The starting design was a 64-residue minibinder of three helices, and it had no well-defined seat on its target, a carbohydrate-binding module family 96 domain-containing protein from Linderina pennispora. All structures and outcomes described here were computed, so they are plausible predictions that no measurement has verified.

Target sequence: MQFFATTVAFLAAAMTTSAAPAFGSSFTISASKDATIGMSQNSYYTAQGTAKTLDASNKPDNVSEILIGFSLPDQAVQNSNYITKCTLDLPFFQTPGHGLTKIMAIRAEGSWDEARVSGANKPAKVGDYSEYTIDSNEDFRLDVTAMCKEAGSQGGELSFYIASPDVPYAATSREGGRPAALDFEVYFPGN

Starting binder sequence: SLIKEFLKALYKKTGNDYEKNKKALKIIDKLLKKFPDSSEIKFFYIEFLDRFPDALAALEKEEK

Folding the sequences together gives this model.
């Protein structure tokens, strides 16, 4: 029976984070799951979460969005008020050269199974969408600070739908070796 | 934009009601024909289709 060791680990972790002087920190987490969600007749029931590519498209015969999931670490959940910046780092467009384009992101409920998710069982969208203008030839990074702070205060699951209404966005998935990432900056004011 | 706020309100108002979403798709389709380059209208077209995949097929039949 090892309950005392576990209890000490909990208390020690909680206590050590609160006694520091003012200090800033940065950390990165990788997506734990990603999938293409097809919304066309031929793709709606198809699970695509194990594919090596992702696709967000508005073509009439291939309407799709990308779904990306993160499990936030305890330090982000417990310290959500101290998050000063949170950046979603997305895989680059496989076919760049479109110049400026609009990208839409919206939170999703975090309870979905990568291997089974499809249009038929996709998670519900949460809140309003955010609109970004990005250059498809540059780094694909979105400022999602508000979404990260909200997710941290609400239990630490953070998933995103990504839509590309003007141009197709095809990318390497985490199964293809390029997971999306979240880059956090936090500032602890200290005691 | 005014169109963006209209589409956001329409999306919230229709919820999961199939008949309301079907009517909304007809409105969005007309807007898209008038403004084929609008990213906002294209996005909301995706969002309404996301709710009811069979609605696209129904709209195509009604267009004929």
């Amino acid at each position: 029976m090892q309950f005392f060791a576990t209890t000490v680990a909990f208390l020690a972790a909680a206590m050590t984070t609160s006694a520091a002087p003012a200090f800033g920190s940065s950390f990165t987490i990788s997506a734990s799951k990603d999938a293409t969600i097809g919304m066309s007749q031929n793709s709606y029931y198809t699970a695509q979460g194990t594919a090596k590519t992702l696709d967000a498209s508005n073509k009439p015969d291939n309407v799709s969005e990308i779904l990306i999931g993160f499990s936030l670490p305890d330090q982000a959940v417990q310290n959500s008020n101290y998050i000063t910046k949170c950046t979603l780092d997305l895989p680059f467009f496989q076919t760049p050269g479109h110049g400026l384009t609009k990208i839409m992101a919206i939170r999703a409920e975090g309870s979905w199974d990568e291997a089974r998710v499809s249009g038929a069982n996709k998670p519900a969208k949460v809140g309003d969408y955010s609109e970004y203008t990005i250059d498809s030839n540059e780094d694909f990074r979105l400022d999602v600070t508000a979404m990260c702070k909200e997710a941290g205060s609400q239990g630490g699951e953070l998933s995103f739908y990504i839509a590309s209404p003007d141009v197709p966005y095809a990318a390497t998935s985490r199964e293809g070796g390029r997971p999306a990432a979240l880059d956090f900056e936090v500032y602890f004011p200290g005691n | 934009s005014l169109i963006k706020e209209f589409l956001k309100a329409l999306y919230k108002k229709t919820g999961n009601d199939y008949e309301k979403n079907k009517k909304a798709l007809k409105i969005i389709d007309k807007l898209l024909k008038k403004f084929p380059d609008s990213s906002e209208i294209k996005f909301f077209y995706i969002e309404f289709l996301d709710r009811f995949p069979d609605a696209l097929a129904a709209l195509e039949k009604e267009e004929k």

Each mutant was made from the incumbent, the best design up to that point, and was compared with it. Swaps always refer to the binder.

The first mutant combined F44V and D50Y in helix 3, trimming an aromatic side chain and replacing an acid with a large ring. With the starting design unplaced, neither Phe44 nor Asp50 had a known partner. The mutant ranked lower. It found no reliable position either, so no contact could explain the decline.

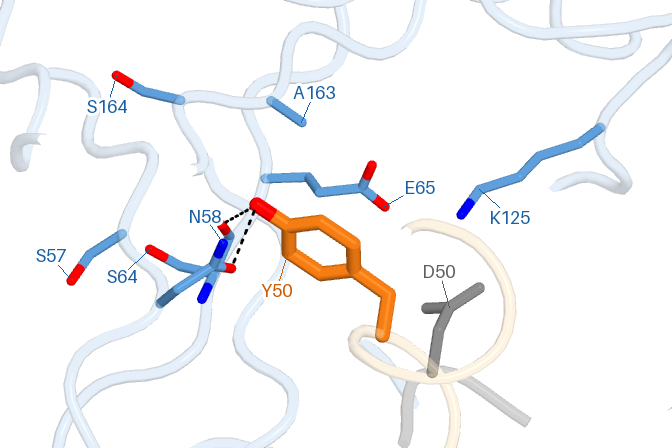
The D50Y swap, with the old side chain in gray, the new one in orange and target residues including Asn58, Glu65 and Lys125 in blue. Here and below, any dashes link polar atoms that lie close in one sampled model; some don't hold up in repeat predictions, and the text doesn't count them.

Next, K30E reversed a charge in helix 2, while L49Y put an aromatic ring in place of a leucine in helix 3. Neither old residue could be assigned a contact. Predicted affinity was essentially unchanged, the binder's placement stayed uncertain, and the swaps were set aside.

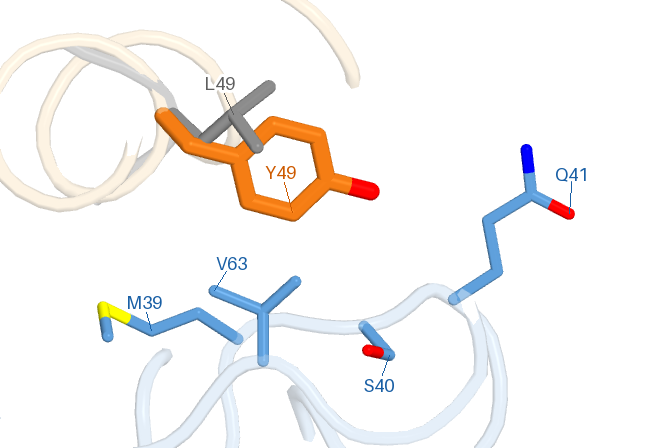
The L49Y swap beside the target's Met39, Ser40, Gln41 and Val63.

D37L made an acidic loop residue hydrophobic, and I46L moved the branch point of a helix 3 side chain. What Asp37 and Ile46 touched was likewise unknown. Predicted affinity decreased. There was still no trustworthy interface to inspect, and the loss could not be traced to either swap.

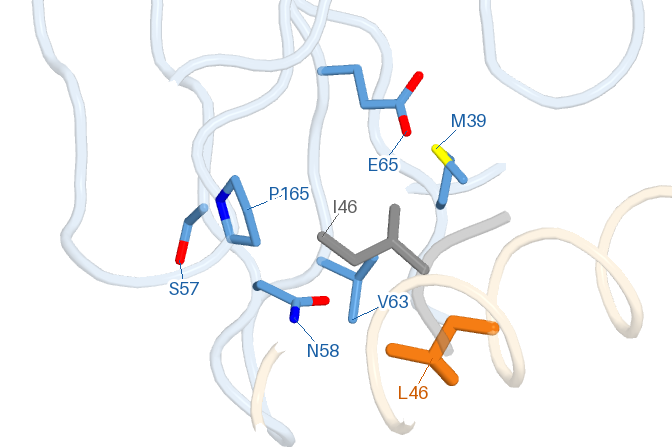
The I46L swap among target residues including Asn58, Val63, Glu65 and Pro165.

S39R and F43Y both lay early in helix 3, one introducing a long cationic side chain and the other adding a hydroxyl to a ring. Ser39 and Phe43 had no defined partners at this stage. This mutant ranked below the starting design, which remained the incumbent. It too failed to settle on the target, leaving the cause open.

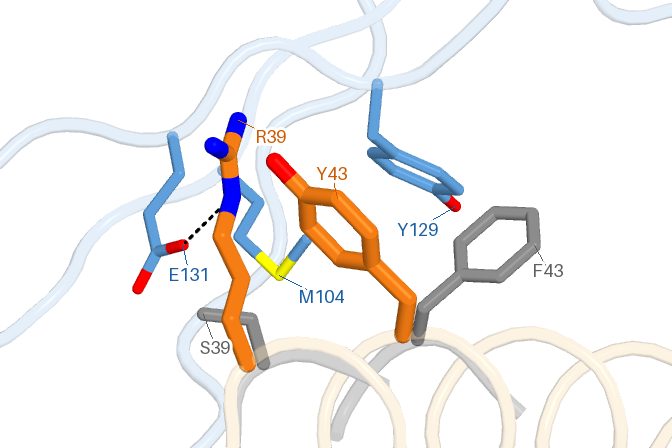
The F43Y and S39R swaps, with the designs superimposed, near the target's Met104, Tyr129 and Glu131.

K4R exchanged one positive side chain for another in helix 1, and N16G removed a side chain from the following loop. Neither Lys4 nor Asn16 had an identifiable contact. Predicted affinity increased, and the mutant became the incumbent.

The binder now had a credible position. Its Arg4 lay against the target's Glu131 and formed a salt bridge with it, although the target's positive Lys102 was also close. Gly16 made no lasting contact. Arginine's broad guanidinium group may have paired better with the acid, or glycine may have eased a turn in the loop; the swaps arrived together, so neither could claim the gain.

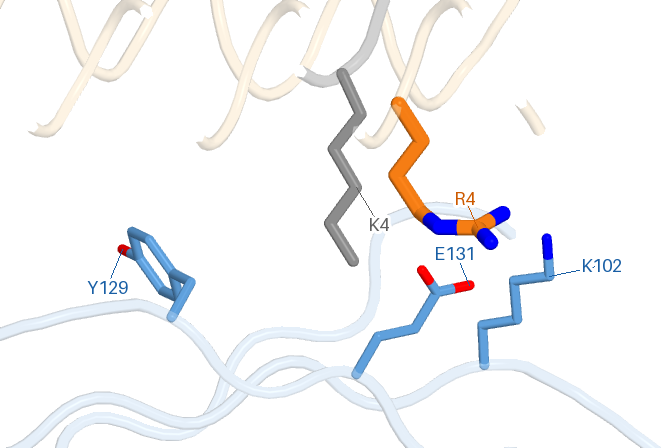
The K4R swap with the target's Lys102, Tyr129 and Glu131.

R4P was then paired with E47V. Arg4 had been bridging to the target's Glu131. Glu47, in helix 3, had formed a salt bridge with the target's Lys125 and had both leaned on and hydrogen-bonded to its Tyr129, while lying near its acidic Glu65. The mutant ranked far lower and could no longer be placed reliably. Neither new side chain could supply the polar interactions of the old one, and proline may also have distorted helix 1.

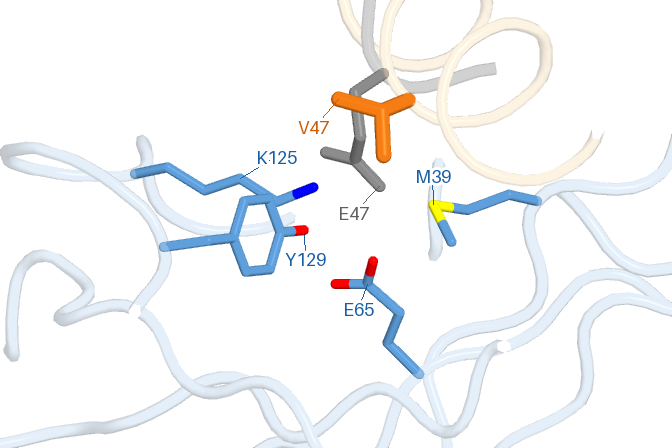
The E47V swap with the target's Met39, Glu65, Lys125 and Tyr129.

Another mutant joined R4H to F44R. On the target, Arg4 had Glu131 as its partner, whereas Phe44 only grazed Met104 and Tyr129. Predicted affinity decreased sharply, and the binder lost its defined position. Histidine is shorter than arginine and mostly neutral, so it probably could not sustain the salt bridge. A charge at position 44, beside a largely nonpolar patch, may also have been costly.

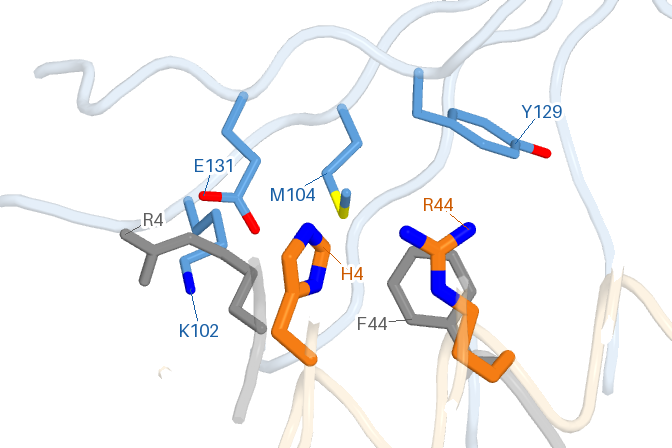
The R4H and F44R swaps with the target's Lys102, Met104, Tyr129 and Glu131.

P53M was a single swap in helix 3, where Pro53 had made no consistent contact with the target. The mutant ranked far higher and took over as the incumbent.

Met53 rested against the target's Gln41 and Tyr44, and the binder shifted. Its Arg4 left the target's Glu131 and Lys102 and hydrogen-bonded to Tyr129 instead. The binder's Lys8 gained a salt bridge to the target's Asp128, and its Ser39 settled against the target's Lys102. The swap probably helped in two ways: it supplied a flexible hydrophobic side chain that could fit against an aromatic ring, and it restored the backbone NH that a regular helix needs and proline lacks.

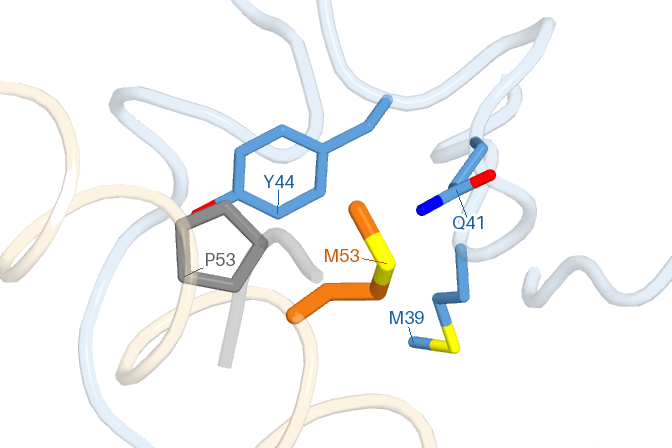
The P53M swap, with the designs superimposed, beside the target's Met39, Gln41 and Tyr44.

E47Q and L49V altered the middle of helix 3. Glu47 had been attracted to the target's Lys125 through a salt bridge but sat close to the like-charged Glu65, and Leu49 had rested on the target's Val63. Predicted affinity increased, and both swaps were carried forward.

Gln47 hydrogen-bonded to the target's Glu65 and Lys125, while Val49 kept the contact with Val63. An amide can donate a hydrogen bond to an acid and accept one from a lysine, which suits a site where opposite charges lie side by side. Relief of repulsion was therefore a likely reason, though a contribution from the smaller valine could not be separated out.

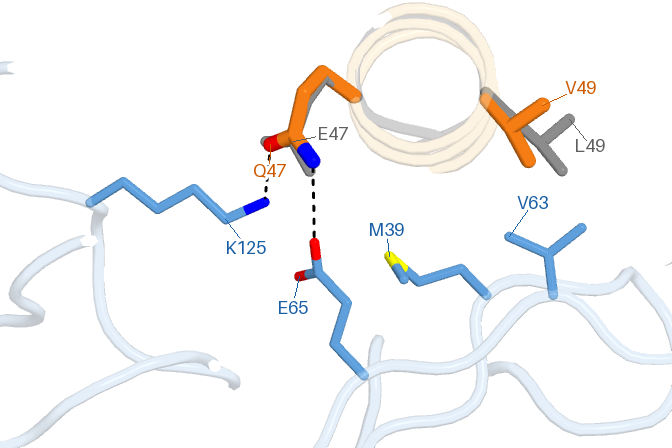
The E47Q and L49V swaps with the target's Met39, Val63, Glu65 and Lys125.

D50S, on its own, shortened and neutralized a helix 3 residue. Asp50 had lain against the target's Met39 and formed salt bridges with its Lys122 and Lys125. The mutant ranked lower and was not kept.

Ser50 still touched Met39, but the bridges to the lysines were gone, which was the simplest explanation for the decline. Contacts also moved elsewhere. The binder's Arg4 gained a bridge to the target's Glu131 and stopped packing against Tyr129, which the binder's Gln47 now touched, and its Lys8 let go of the target's Asp128.

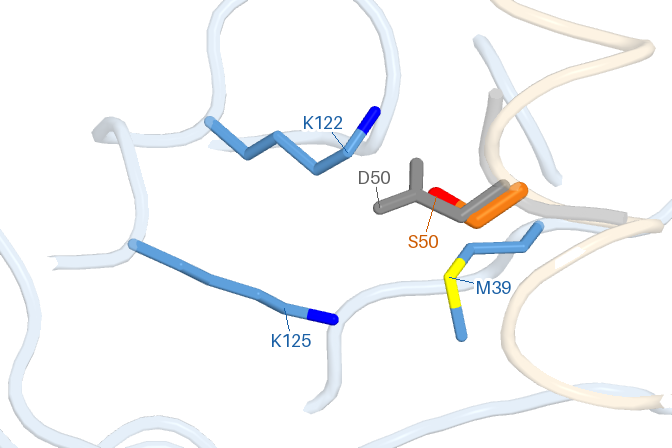
The D50S swap with the target's Met39, Lys122 and Lys125.

D50S appeared again, this time with Y45K. Asp50 had the same partners as before, and Tyr45, also in helix 3, only brushed the target's Asn58, Pro60 and Val63. This mutant ranked higher than the incumbent and replaced it, bringing both swaps along.

Ser50 again kept only the contact with Met39. Lys45 scarcely reached the target's Asn58, and a backbone hydrogen bond appeared between that residue and the binder's Lys42. Since D50S alone had been unfavorable, the comparison pointed to Y45K as the source of the gain, at least alongside serine. The contacts did little to explain why. Perhaps removing a bulky ring let the helix sit more comfortably.

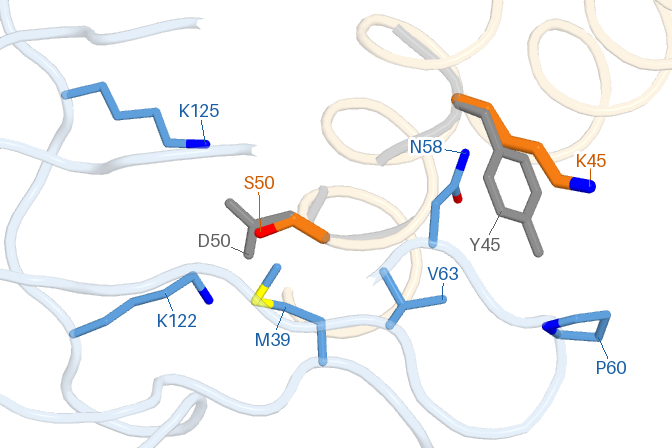
The D50S and Y45K swaps with the target's Met39, Asn58, Pro60, Val63, Lys122 and Lys125.

I28V shortened a hydrophobic side chain in helix 2, and E63Q neutralized an acid near the end of helix 3. Neither old residue had engaged the target. The ranking held about level, and the incumbent stayed. The new residues were also out of contact. The backbone hydrogen bond between the binder's Lys42 and the target's Asn58 disappeared, suggesting that it had mattered little.

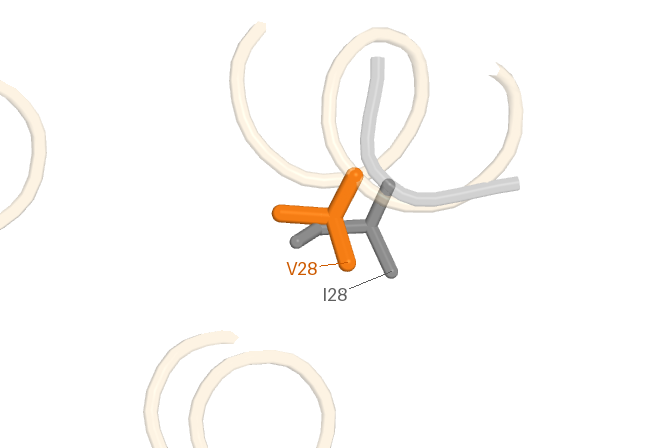
The I28V swap, with no target residue near enough to be drawn.

I28V was also tried with K20L, which replaced a charged helix 2 residue with a nonpolar one. Lys20, like Ile28, had no regular partner on the target. Predicted affinity hardly moved, and neither swap was adopted. Leu20 and Val28 picked up no contacts, consistent with helix 2 lying outside the interface.

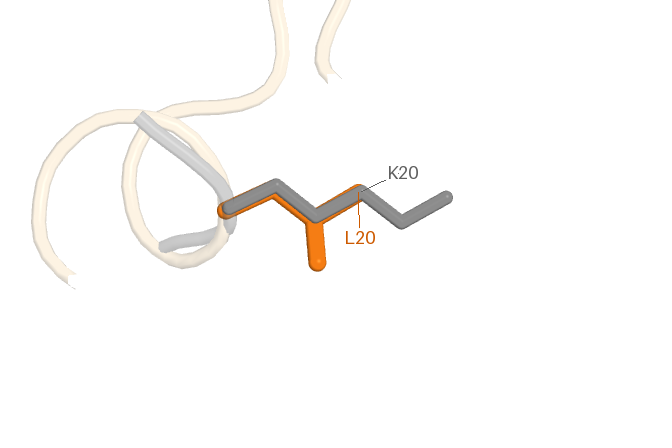
The K20L swap, with no target residue within drawing range.

F35Y added a hydroxyl to a loop residue, and A58E introduced an acid late in helix 3. Phe35 and Ala58 had both stayed clear of the target. The mutant ranked about even with the incumbent, which kept its place. Tyr35 and Glu58 stayed clear as well, presumably the reason that their added polarity made so little difference.

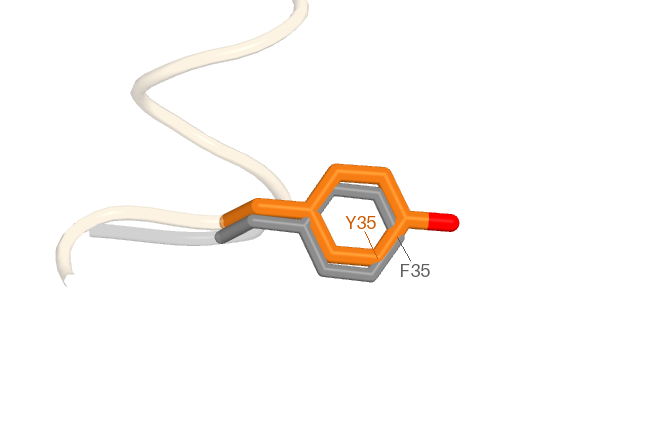
The F35Y swap, with no target residue close enough to appear.

R4W and E40K came next. By now Arg4 formed a salt bridge with the target's Asp128, and it both hydrogen-bonded to and lay along Tyr129. Glu40, in helix 3, only skimmed the target's Met104 and Tyr129. Predicted affinity decreased, and the pair was dropped.

Trp4 kept the packing against Tyr129 but not arginine's polar contacts. Lys40 gained a bridge to the target's Glu131, and the binder's Gln47 gained packing and a hydrogen bond with Tyr129. However, the binder's Lys8 lost Asp128 and its Phe44 lost Tyr129. The new interactions apparently did not repay the loosening of helix 1 from Asp128, though either swap could have contributed.

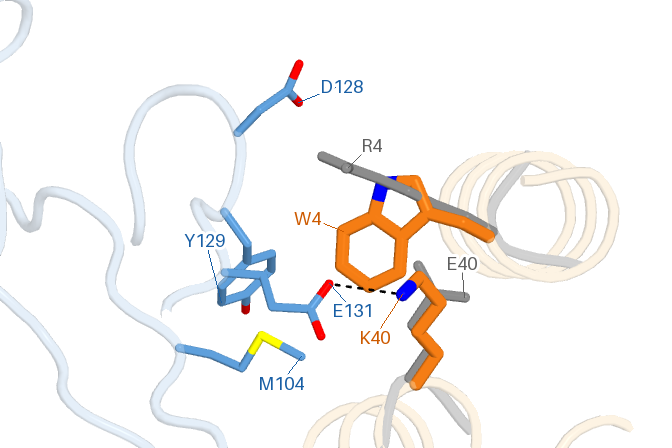
The R4W and E40K swaps with the target's Met104, Asp128, Tyr129 and Glu131.

L2A trimmed a helix 1 leucine that had no stable contact, and L56K replaced a helix 3 leucine that just reached the target's Gln41. There was no appreciable change in rank, so the incumbent stood. Lys56 hydrogen-bonded to Gln41, while the binder's Met53 stopped packing against it. A hydrogen bond at the rim of an interface competes with water and may have been worth little.

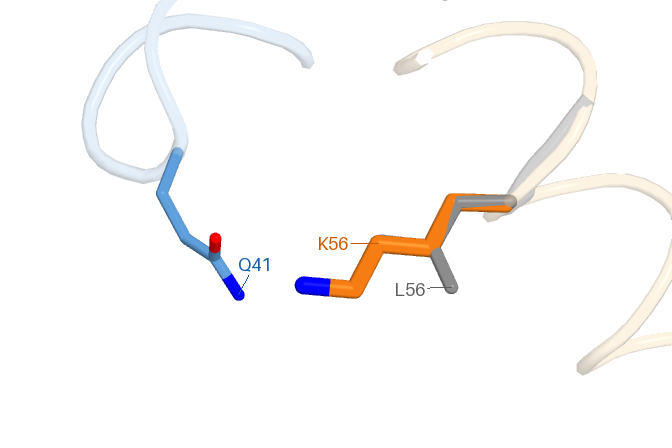
The L56K swap beside the target's Gln41.

D54L exchanged an acid in helix 3 for a hydrophobic side chain of similar shape. Asp54 had hydrogen-bonded to the target's Tyr44 and formed a salt bridge with its Lys122. Predicted affinity decreased steeply, and the binder no longer had a dependable position. Leucine could make neither polar interaction. With Asp50 already gone, Asp54 had been the binder's remaining acidic partner for Lys122, which may have made it especially hard to spare.

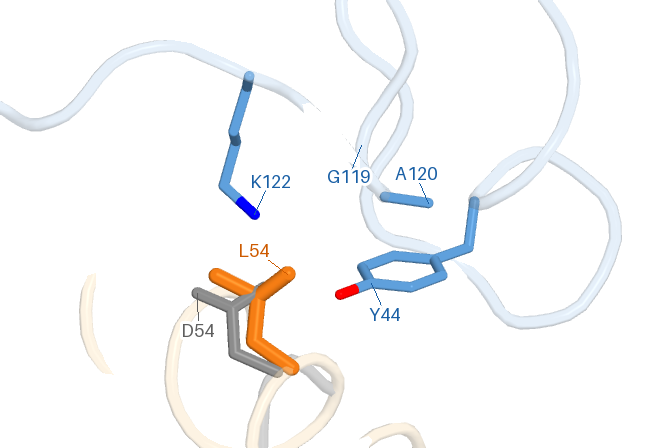
The D54L swap, with the designs superimposed, near the target's Tyr44, Gly119, Ala120 and Lys122.

F35Y and L56K were then combined. Phe35 had been away from the interface, and Leu56 had made only glancing contact with the target's Gln41. The mutant ranked much like the incumbent and did not replace it. Tyr35 found no partner, and Lys56 again hydrogen-bonded to Gln41, supporting the inference that this bond added little.

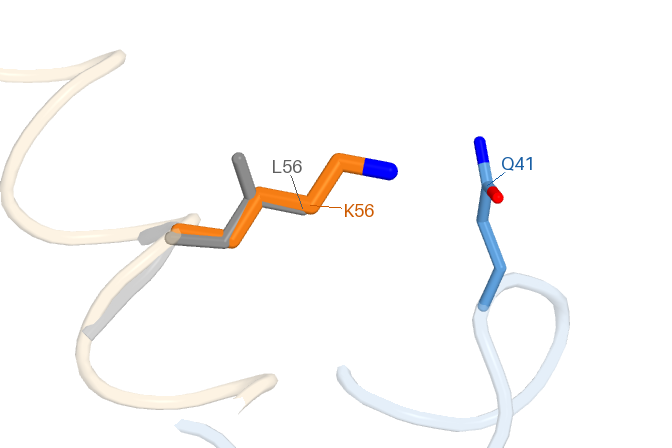
The L56K swap and the target's Gln41.

The best design overall was the one reached with Y45K and D50S, which also carried K4R, N16G, E47Q, L49V and P53M. It ranked far higher than the starting design, and its interface was predicted with confidence.

Final binder sequence: SLIREFLKALYKKTGGDYEKNKKALKIIDKLLKKFPDSSEIKFFKIQFVSRFMDALAALEKEEK

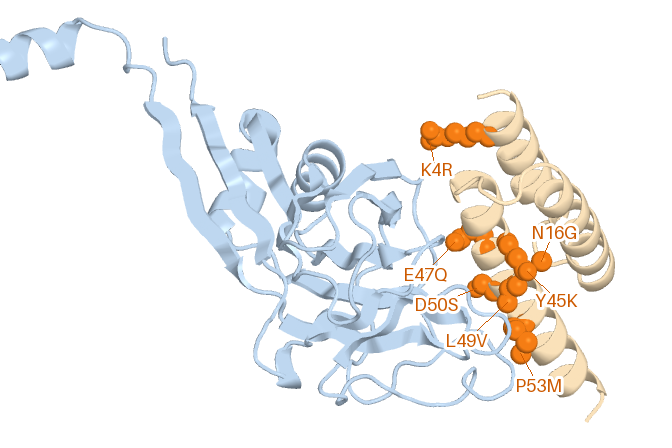
The whole final complex, with the target in pale blue, the binder in pale orange and the side chains that differ from the start as orange spheres.

Against this target, the predictions favored a binder that laid helix 3 across the site, with nonpolar side chains along its contact face. The binder's Phe43 covered the target's Met104, Tyr129, Ala163 and Pro165, with Phe44 also on Tyr129. Its Ile46 fitted among the target's Asn58, Val63, Glu65 and Pro165, and its Val49 met Met39 and Val63. None of these positions was changed alone, so the case for them rested mainly on the modelled contacts. The clearest evidence was for methionine rather than proline at position 53, against the target's Gln41 and Tyr44.

Around that packing, the predictions favored polar groups matched to their neighbors: above all an acid at position 54 for the target's Tyr44 and Lys122, and probably an amide at 47 between its Glu65 and Lys125. Positive side chains at binder positions 4 and 8 served the target's Asp128, while the binder's Ser39 and Lys42 engaged Asp166. At position 50, aspartate outranked serine in the only direct comparison, and serine survived in the company of lysine at 45, which was preferred there to tyrosine. The predictions argued against leucine at 54 and, less cleanly because the swaps were paired, against giving up Arg4 or placing valine at 47 or arginine at 44. Changes in helix 2, at position 35 or at the rim position 56 left predicted affinity about where it was.